A helical minibinder against an SSI family proteinase inhibitor

The binder covered a patch of β-strands and neighboring loops on an SSI family serine proteinase inhibitor from Allokutzneria. This surface offered small residues, prolines, an aromatic ring and arginine side chains. All structures and changes in binding described here were predicted by computation, and none was checked by measurement.

Target sequence: MLRNRLPGLVLTVGAVVFSLTPTPAVAETATGAPSVLALSVADEREGTPARRVTLTCDPTGGNHPFAGPACLQLAKVEGNFTRLNVGLDPHCTKEYAPRTVTAHGFWRGTRITHRATYANGCLAEARTDAVFRF

Starting binder, 73 residues: MTMREMAQEMMREFMRDVPADQQRRVARQFQRLGPMYMEVIQEEMRQSDAPPPEVFRQLMRIMMQYIRRQAQQ

The two are predicted to dock like this:
């Protein structure tokens, strides 16, 4: 059956009909999406509720007391919370008063889920600058 | 007033100023961005003892302002 071919009109229509529809995976790029984050700080041994703020960037907003600086510091690390001041050698006491920080939401359309515990508040503030100062 | 009623009122006022030829683009942006903002708002409400209506209102305004800018460019 070396020359058994469908008519050209049928093949053209068939190819169009069998074309894949756009999938949900055809997502818009992250460059146009804003950043919106729920942030928390908990002093684990104090028995107090976690402190919580919302932060937006581009535009800067939310109820974060240092939203402007926080957005700038996050931009320097491209929203990678694990890179905040990672090379810093802070002069802190060795007091053990653990402070846990969390971030949940989106940085320029990319999902963020972050959790870190520091041995004390001095280390937490040194390692996270303004981002978790609330 | 409930948060749903507040959001509906804010949306109605926002859409009043959207030109008819931009309404489809604005609606598409809400479909793209709304879930991101709602996920963060729902996390705040679930973790907070007293969900703050002022925070919800501010986030709605920020989202709407962003969408308005995108529709005008």
């Amino acid at each position: 059956m070396l020359r058994n071919r469908l008519p050209g009109l049928v093949l053209t229509v068939g190819a169009v009909v069998f074309s894949l529809t756009p999938t949900p995976a055809v997502a818009e790029t992250a460059t146009g999406a804003p950043s919106v984050l729920a942030l928390s700080v908990a002093d684990e041994r104090e028995g107090t509720p976690a402190r919580r703020v919302t932060l937006t960037c581009d535009p800067t907003g939310g109820n974060h007391p240092f939203a402007g600086p926080a957005c700038l510091q996050l931009a320097k690390v491209e929203g990678n919370f694990t890179r905040l001041n990672v090379g810093l050698d802070p002069h802190c006491t060795k007091e053990y008063a653990p402070r846990t920080v969390t971030a949940h939401g989106f940085w320029r359309g990319t999902r963020i889920t972050h959790r870190a515990t520091y041995a004390n508040g001095c280390l937490a503030e040194a390692r996270t600058d303004a981002v978790f100062r609330f | 007033m409930t948060m749903r009623e507040m959001a509906q009122e804010m949306m109605r006022e926002f859409m009043r100023d959207v030109p008819a030829d931009q309404q489809r683009r604005v609606a598409r942006q809400f479909q793209r961005l709304g879930p991101m903002y709602m996920e963060v708002i729902q996390e705040e409400m679930r973790q907070s003892d007293a969900p703050p209506p002022e925070v919800f209102r501010q986030l709605m305004r920020i989202m709407m302002q962003y969408i308005r800018r995108q529709a005008q460019q």

The binder's second helix laid L33, M36, Y37 and V40 against target P34, V36, L37, A38, F106 and G109, while binder E39 formed a salt bridge with target R111. The third helix ran along the target from T54 to N63. Each mutant was made from the best design so far, called the baseline, and compared with it.

The first mutant was R32E+E39D. Its predicted effect on affinity was detrimental. Binder R32 had grazed target G32 and A33, whereas the glutamate found no steady partner. Binder D39 still touched target F106 and paired with R111, although the pose shifted. With the salt bridge intact, the contacts did not clearly explain the loss.

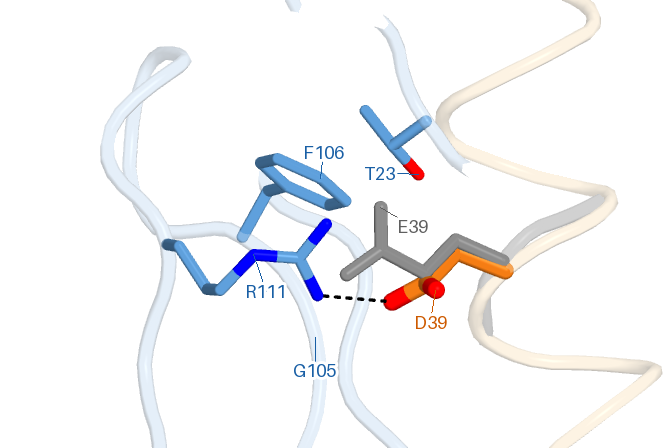
E39D near target F106 and R111, with the old binder laid onto the new pose, the old side chain gray, the new one orange and target residues blue. Here and below, any dashes link polar atoms that lie close in one sampled model; the text follows the consensus of the predictions, so the two can differ.

Carrying L33M+Q58L, the binder was predicted to bind more strongly than the baseline. Binder M33 rested on target P34, as leucine had. L58 gave up a hydrogen bond to the backbone of target G62 but lay against both G62 and N63. As the binder moved, its Y37 reached target T56, and its Y66 traded a backbone hydrogen bond for contact with target P59. Neither swap could be credited alone, and the pair became the baseline.

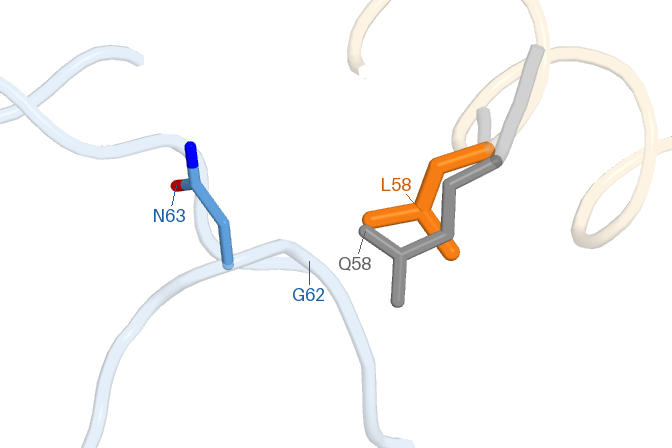
Q58L beside target G62 and N63.

Against the target, the M36L mutant was predicted to perform on par with the baseline. Leucine held on to target P34 and F106 but no longer reached G109, and other contacts came and went as the pose adjusted. A somewhat shorter hydrophobic side chain apparently served equally well. The baseline kept methionine.

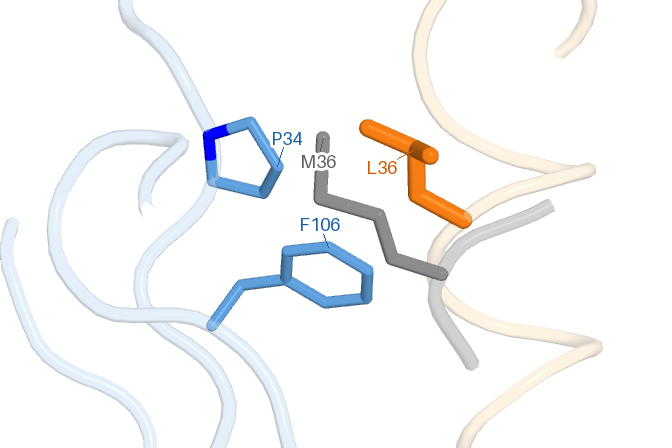
M36L with target P34 and F106, the old binder laid onto the new pose.

For E39V+Q47D+Y66V, the expected effect on affinity was unfavorable. Binder V39 still touched target F106 but had no charge to offer R111. D47 gained a salt bridge with target R52 while binder E44 lost its own, and V66 stayed on target P59. The mutant had exchanged one partner of R52 for another and left R111 unpaired, a plausible reason for the decline.

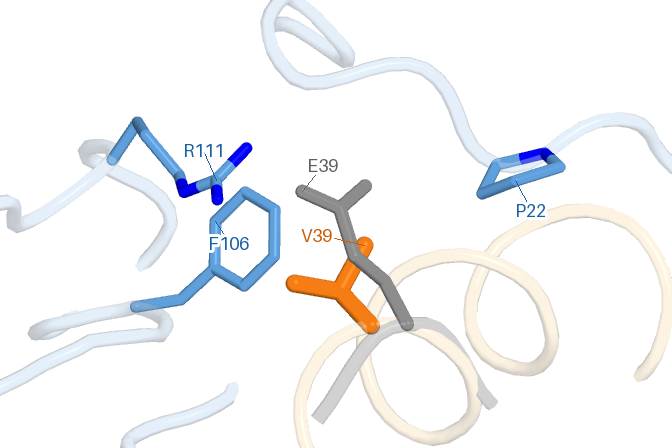
E39V near target F106 and R111, the old binder laid onto the new pose.

With M36G+V40Q+I62Q, the binder was predicted to be far weaker than the baseline. No reliable binding arrangement emerged. Binder M36 had covered target P34, F106 and G109, V40 had sat on target V36, L37 and A38, and I62 had met target T56 and G61. Removing one side chain and making the others polar probably stripped too much hydrophobic surface from the interface.

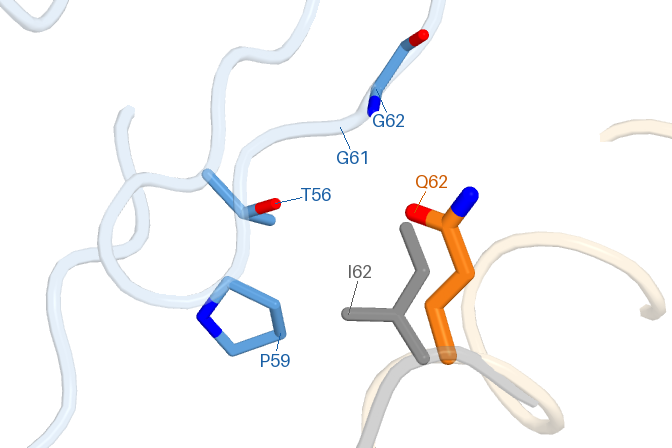
I62Q near target T56, P59, G61 and G62, the mutant laid onto the earlier pose.

The M36Q+Y37Q mutant performed much worse than the baseline in the prediction. It could not be placed on the target with confidence. Binder M36 and Y37 had flanked target P34, with the tyrosine also spanning target V36 and T56. Glutamine is long enough to reach such surfaces, but its amide is costly to bury without hydrogen-bond partners, which may explain the result.

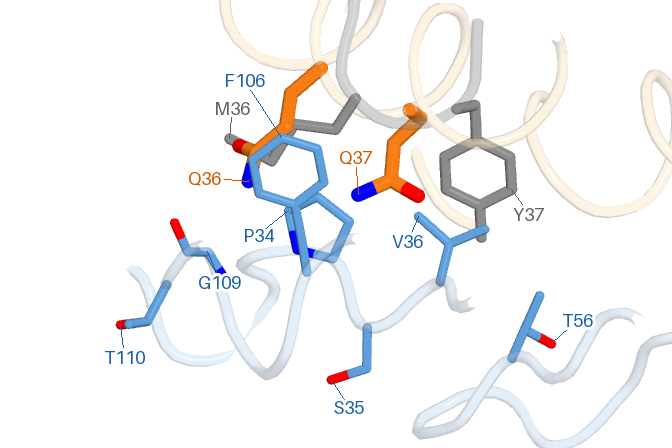
M36Q+Y37Q near target P34, V36, T56 and F106, the mutant laid onto the earlier pose.

The computed effect of E39K+E44L on affinity was severely detrimental. The binder's position became uncertain. Its E39 had paired with target R111, and its E44 had paired with target R52 while touching A38 and T54. Lysine brought a like charge toward one arginine and leucine offered no charge to the other, so lost electrostatic complementarity was a likely cause.

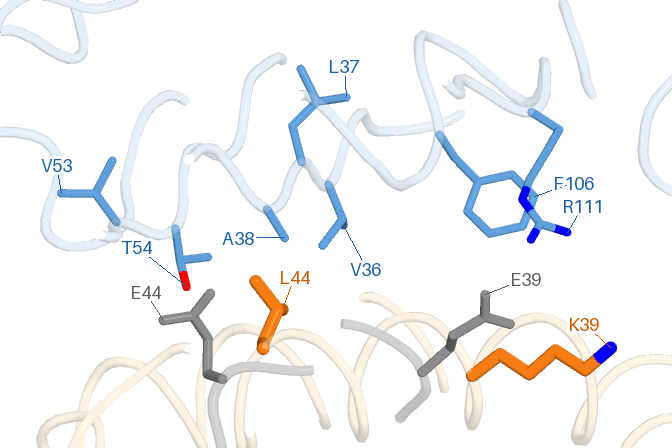
E44L+E39K near target A38, T54, F106 and R111.

Carrying M36N+Y37A+V40A, the binder was expected to bind far more weakly than the baseline. No dependable pose was found. The original side chains had formed a continuous nonpolar face over target P34, V36, A38 and F106. An asparagine and two alanines presumably left that face too small and too polar.

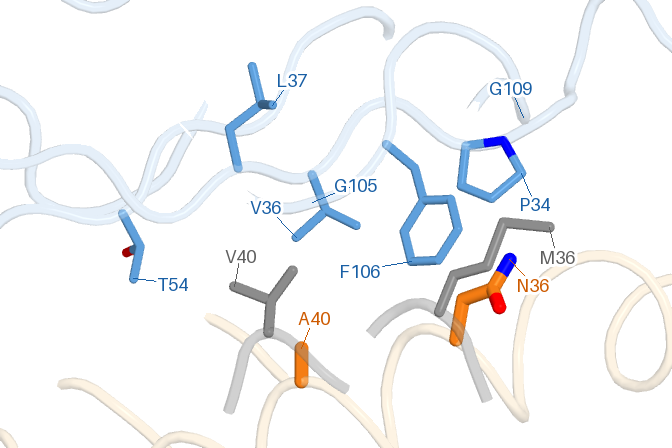
V40A+M36N near target P34, V36, L37 and F106, the mutant laid onto the earlier pose.

Against the target, R32K+V40A was predicted to fare much worse than the baseline. The modelled complex was unreliable. In the baseline, binder R32 had donated a hydrogen bond to the backbone of target G32, and V40 had covered target V36 to A38. Lysine preserved the charge while alanine removed packing surface, making V40A the likelier cause, though this pair could not establish it.

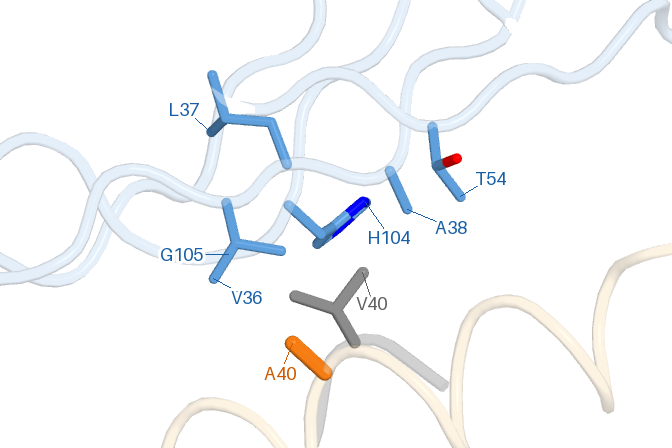
V40A near target V36, L37 and A38, the mutant laid onto the earlier pose.

For M1Q+F30M+I62F, the predicted effect on affinity was detrimental. Binder positions 1 and 30 had no lasting target contact before or after. F62 kept target G61 but lost T56, as did binder Y37, while binder Y66 gained a hydrogen bond to the backbone of target T31. The bulky ring may have fitted poorly near T56, although F30M could also have altered the binder's own packing.

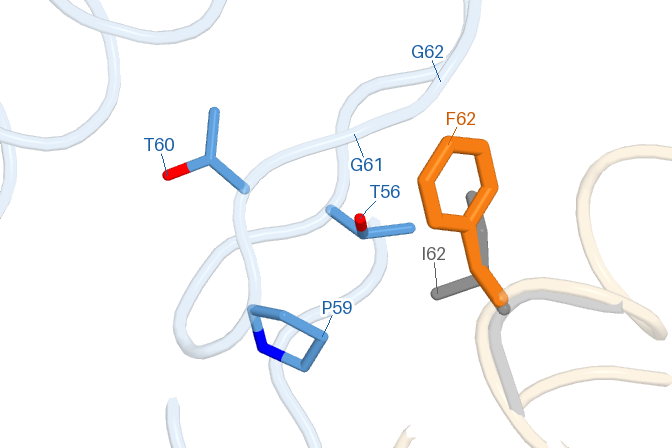
I62F near target T56, P59 and G61.

With V40A alone, the binder was predicted to be far weaker than the baseline. This swap was enough to leave it without a credible pose. Alanine lacks the two methyl groups that valine had presented to target V36, L37 and A38, and their loss probably opened a gap in the interface. It could also have accounted for the outcomes of both earlier mutants containing V40A.

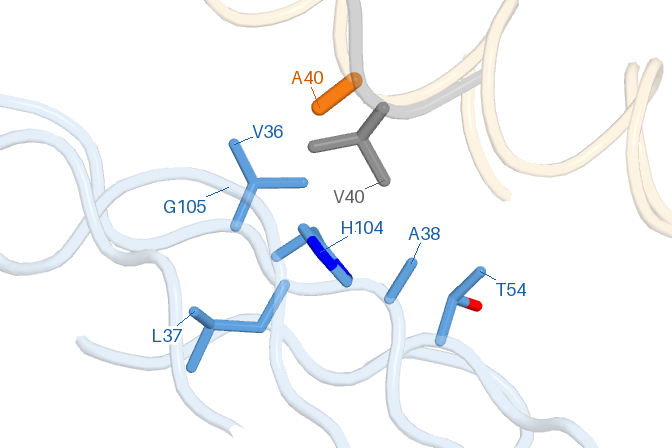
V40A facing target V36, L37, A38 and H104, the mutant laid onto the earlier pose.

The E39R mutant performed far below the baseline in the calculation. Again no trustworthy pose emerged. Binder E39 had leaned on target F106 and paired with R111, so the swap probably turned attraction into repulsion. This fitted the earlier mutants, in which a pose survived with aspartate or valine here but not with lysine.

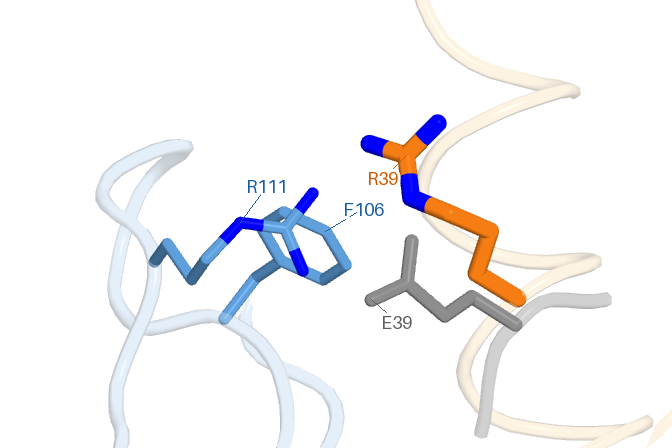
E39R near target F106 and R111, the mutant laid onto the earlier pose.

The expected effect of M33Q+Y37G on affinity was strongly unfavorable. The binder had no well-defined placement. Its M33 and Y37 had shared target P34, and the ring had extended to target V36 and T56. Glycine removed that ring and tends to destabilize helices, while glutamine put a polar group near the proline. Either swap might have been responsible.

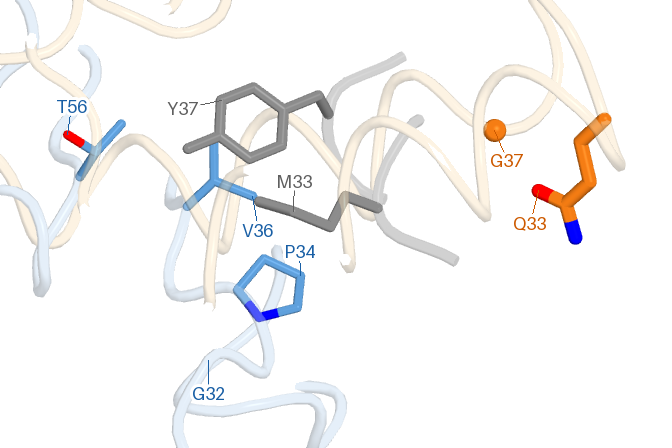
Y37G+M33Q near target G32, P34, V36 and T56, the mutant laid onto the earlier pose.

Carrying V40Y+R69L, the binder was predicted to bind much less well than the baseline. Its pose could not be settled. Binder R69 had only brushed target P59, whereas V40 had lain directly on target V36 to A38. Tyrosine was probably too large for that space, just as alanine seemed too small, though R69L may have contributed.

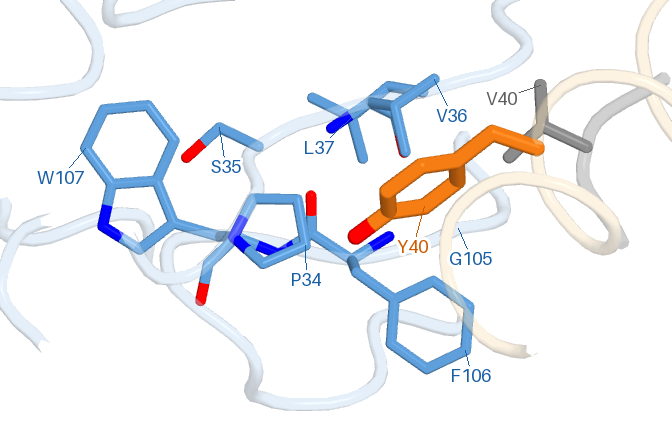
V40Y near target V36, L37, F106 and W107, the mutant laid onto the earlier pose.

Against the target, Q29M+L59H+Q70A was predicted to outperform the baseline. Binder H59 kept leucine's contact with target T54 and added a hydrogen bond, which suited the threonine's hydroxyl group. M29 and A70 lightly touched target T31 and P59, respectively. The pose shifted, moving binder V40 from target L37 and A38 toward F106 and bringing binder E43 onto target H104. The gain could not be assigned to one swap, and all three entered the baseline.

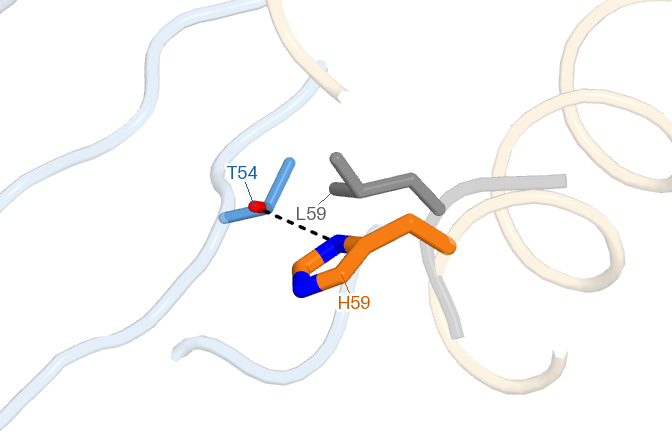
L59H beside target T54, the old binder laid onto the new pose.

For R12M+E39D+E44D, the computed effect on affinity was very detrimental. Binder position 12 stayed clear of the target. D39 scarcely reached target R111 and left F106, while D44 touched target R52 without forming the former salt bridge. Aspartate is one methylene shorter than glutamate, so reach appeared to matter as well as charge, although D39 had managed its salt bridge in an earlier background.

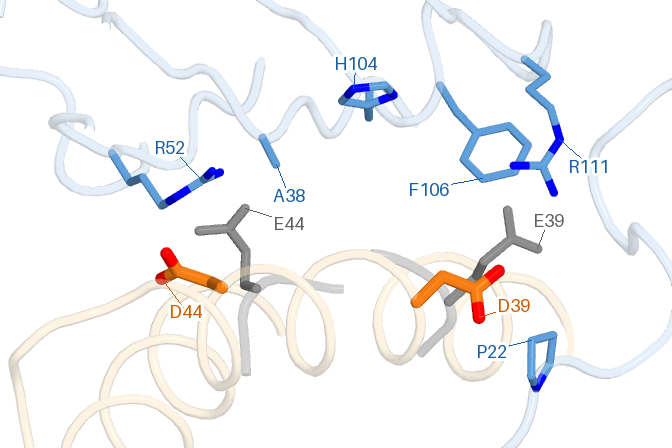
E44D+E39D near target A38, R52, F106 and R111.

With M11L+R12E+M33L, the binder was expected to bind about as well as the baseline. Binder L33 kept target G32 and P34 and added A33, suggesting that either hydrophobic residue suited this position. L11 and E12 met target V13 and V10 in the N-terminal stretch, outside the main site, while binder R24 came near the like charge of target R5. These changes brought no net advantage, and the baseline stood.

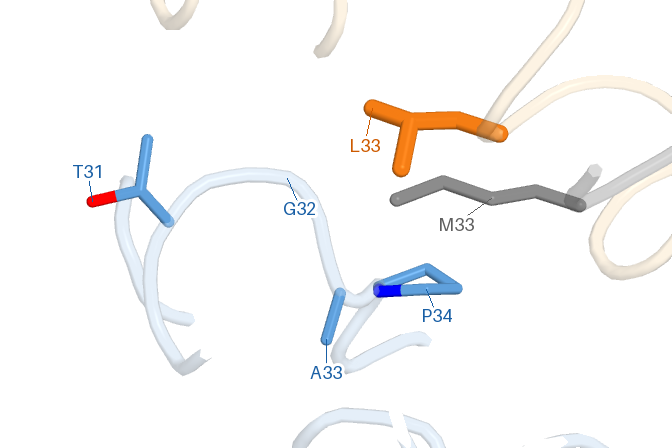
M33L near target G32, A33 and P34.

The M63L mutant matched the baseline in predicted performance. Neither side chain at this binder position made steady contact with the target. A shift in pose brought binder M36 onto target G109 and A70 onto target P59, without evident benefit. The swap was not kept.

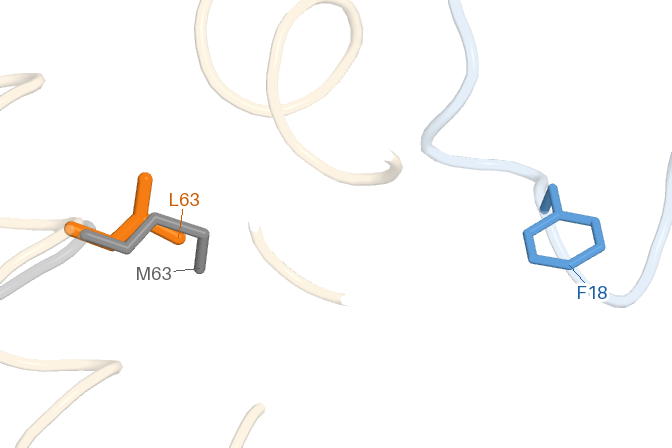
M63L with target F18.

The predicted effect of L58Q on affinity was beneficial. Binder L58 had only skimmed target N63, and the restored glutamine had no steady contact. In the adjusted pose, binder R32 settled on target G32 and H59 lost its hydrogen bond to target T54. These contacts did not explain the gain, though a polar residue may have suited a largely exposed position in this background. The swap was kept.

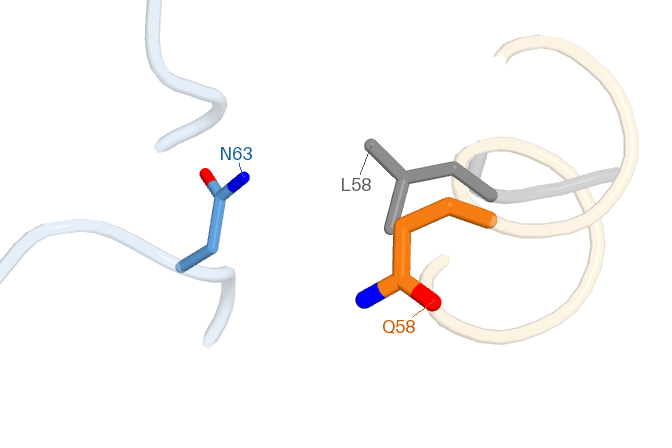
L58Q near target N63.

That mutant was the best design overall. It differed from the start by Q29M+L33M+L59H+Q70A and was predicted to bind far better, with a confidently modelled interface.

Final binder: MTMREMAQEMMREFMRDVPADQQRRVARMFQRMGPMYMEVIQEEMRQSDAPPPEVFRQHMRIMMQYIRRAAQQ

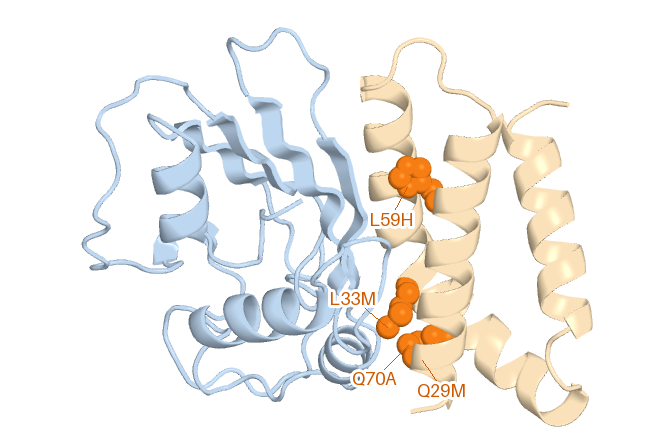
The whole final complex, with the target pale blue, the binder pale orange and side chains that differ from the start as orange spheres.

The predictions favored a hydrophobic face on the binder's second helix, laid across target P34, V36 and F106. This meant methionine or leucine at binder positions 33 and 36, tyrosine at 37 and valine at 40. The case for V40 was the firmest, since alanine alone undid the pose, whereas Y37 was only ever replaced alongside other swaps. Next to this face, the predictions favored glutamates at binder positions 39 and 44 to reach target R111 and R52, with binder Q47 also hydrogen-bonding to R52.

On the third helix, the final model placed binder I62 against target T54, G62 and N63, while Y66 and R69 bracketed target P59 and bonded to the nearby backbone. Glutamine was preferred to leucine at binder position 58, and M29, H59 and A70 were supported only as a group. The predictions argued against a positive charge at binder position 39, against shortening both glutamates, against a smaller or probably a much larger residue at 40, and against polar or tiny side chains across the hydrophobic face.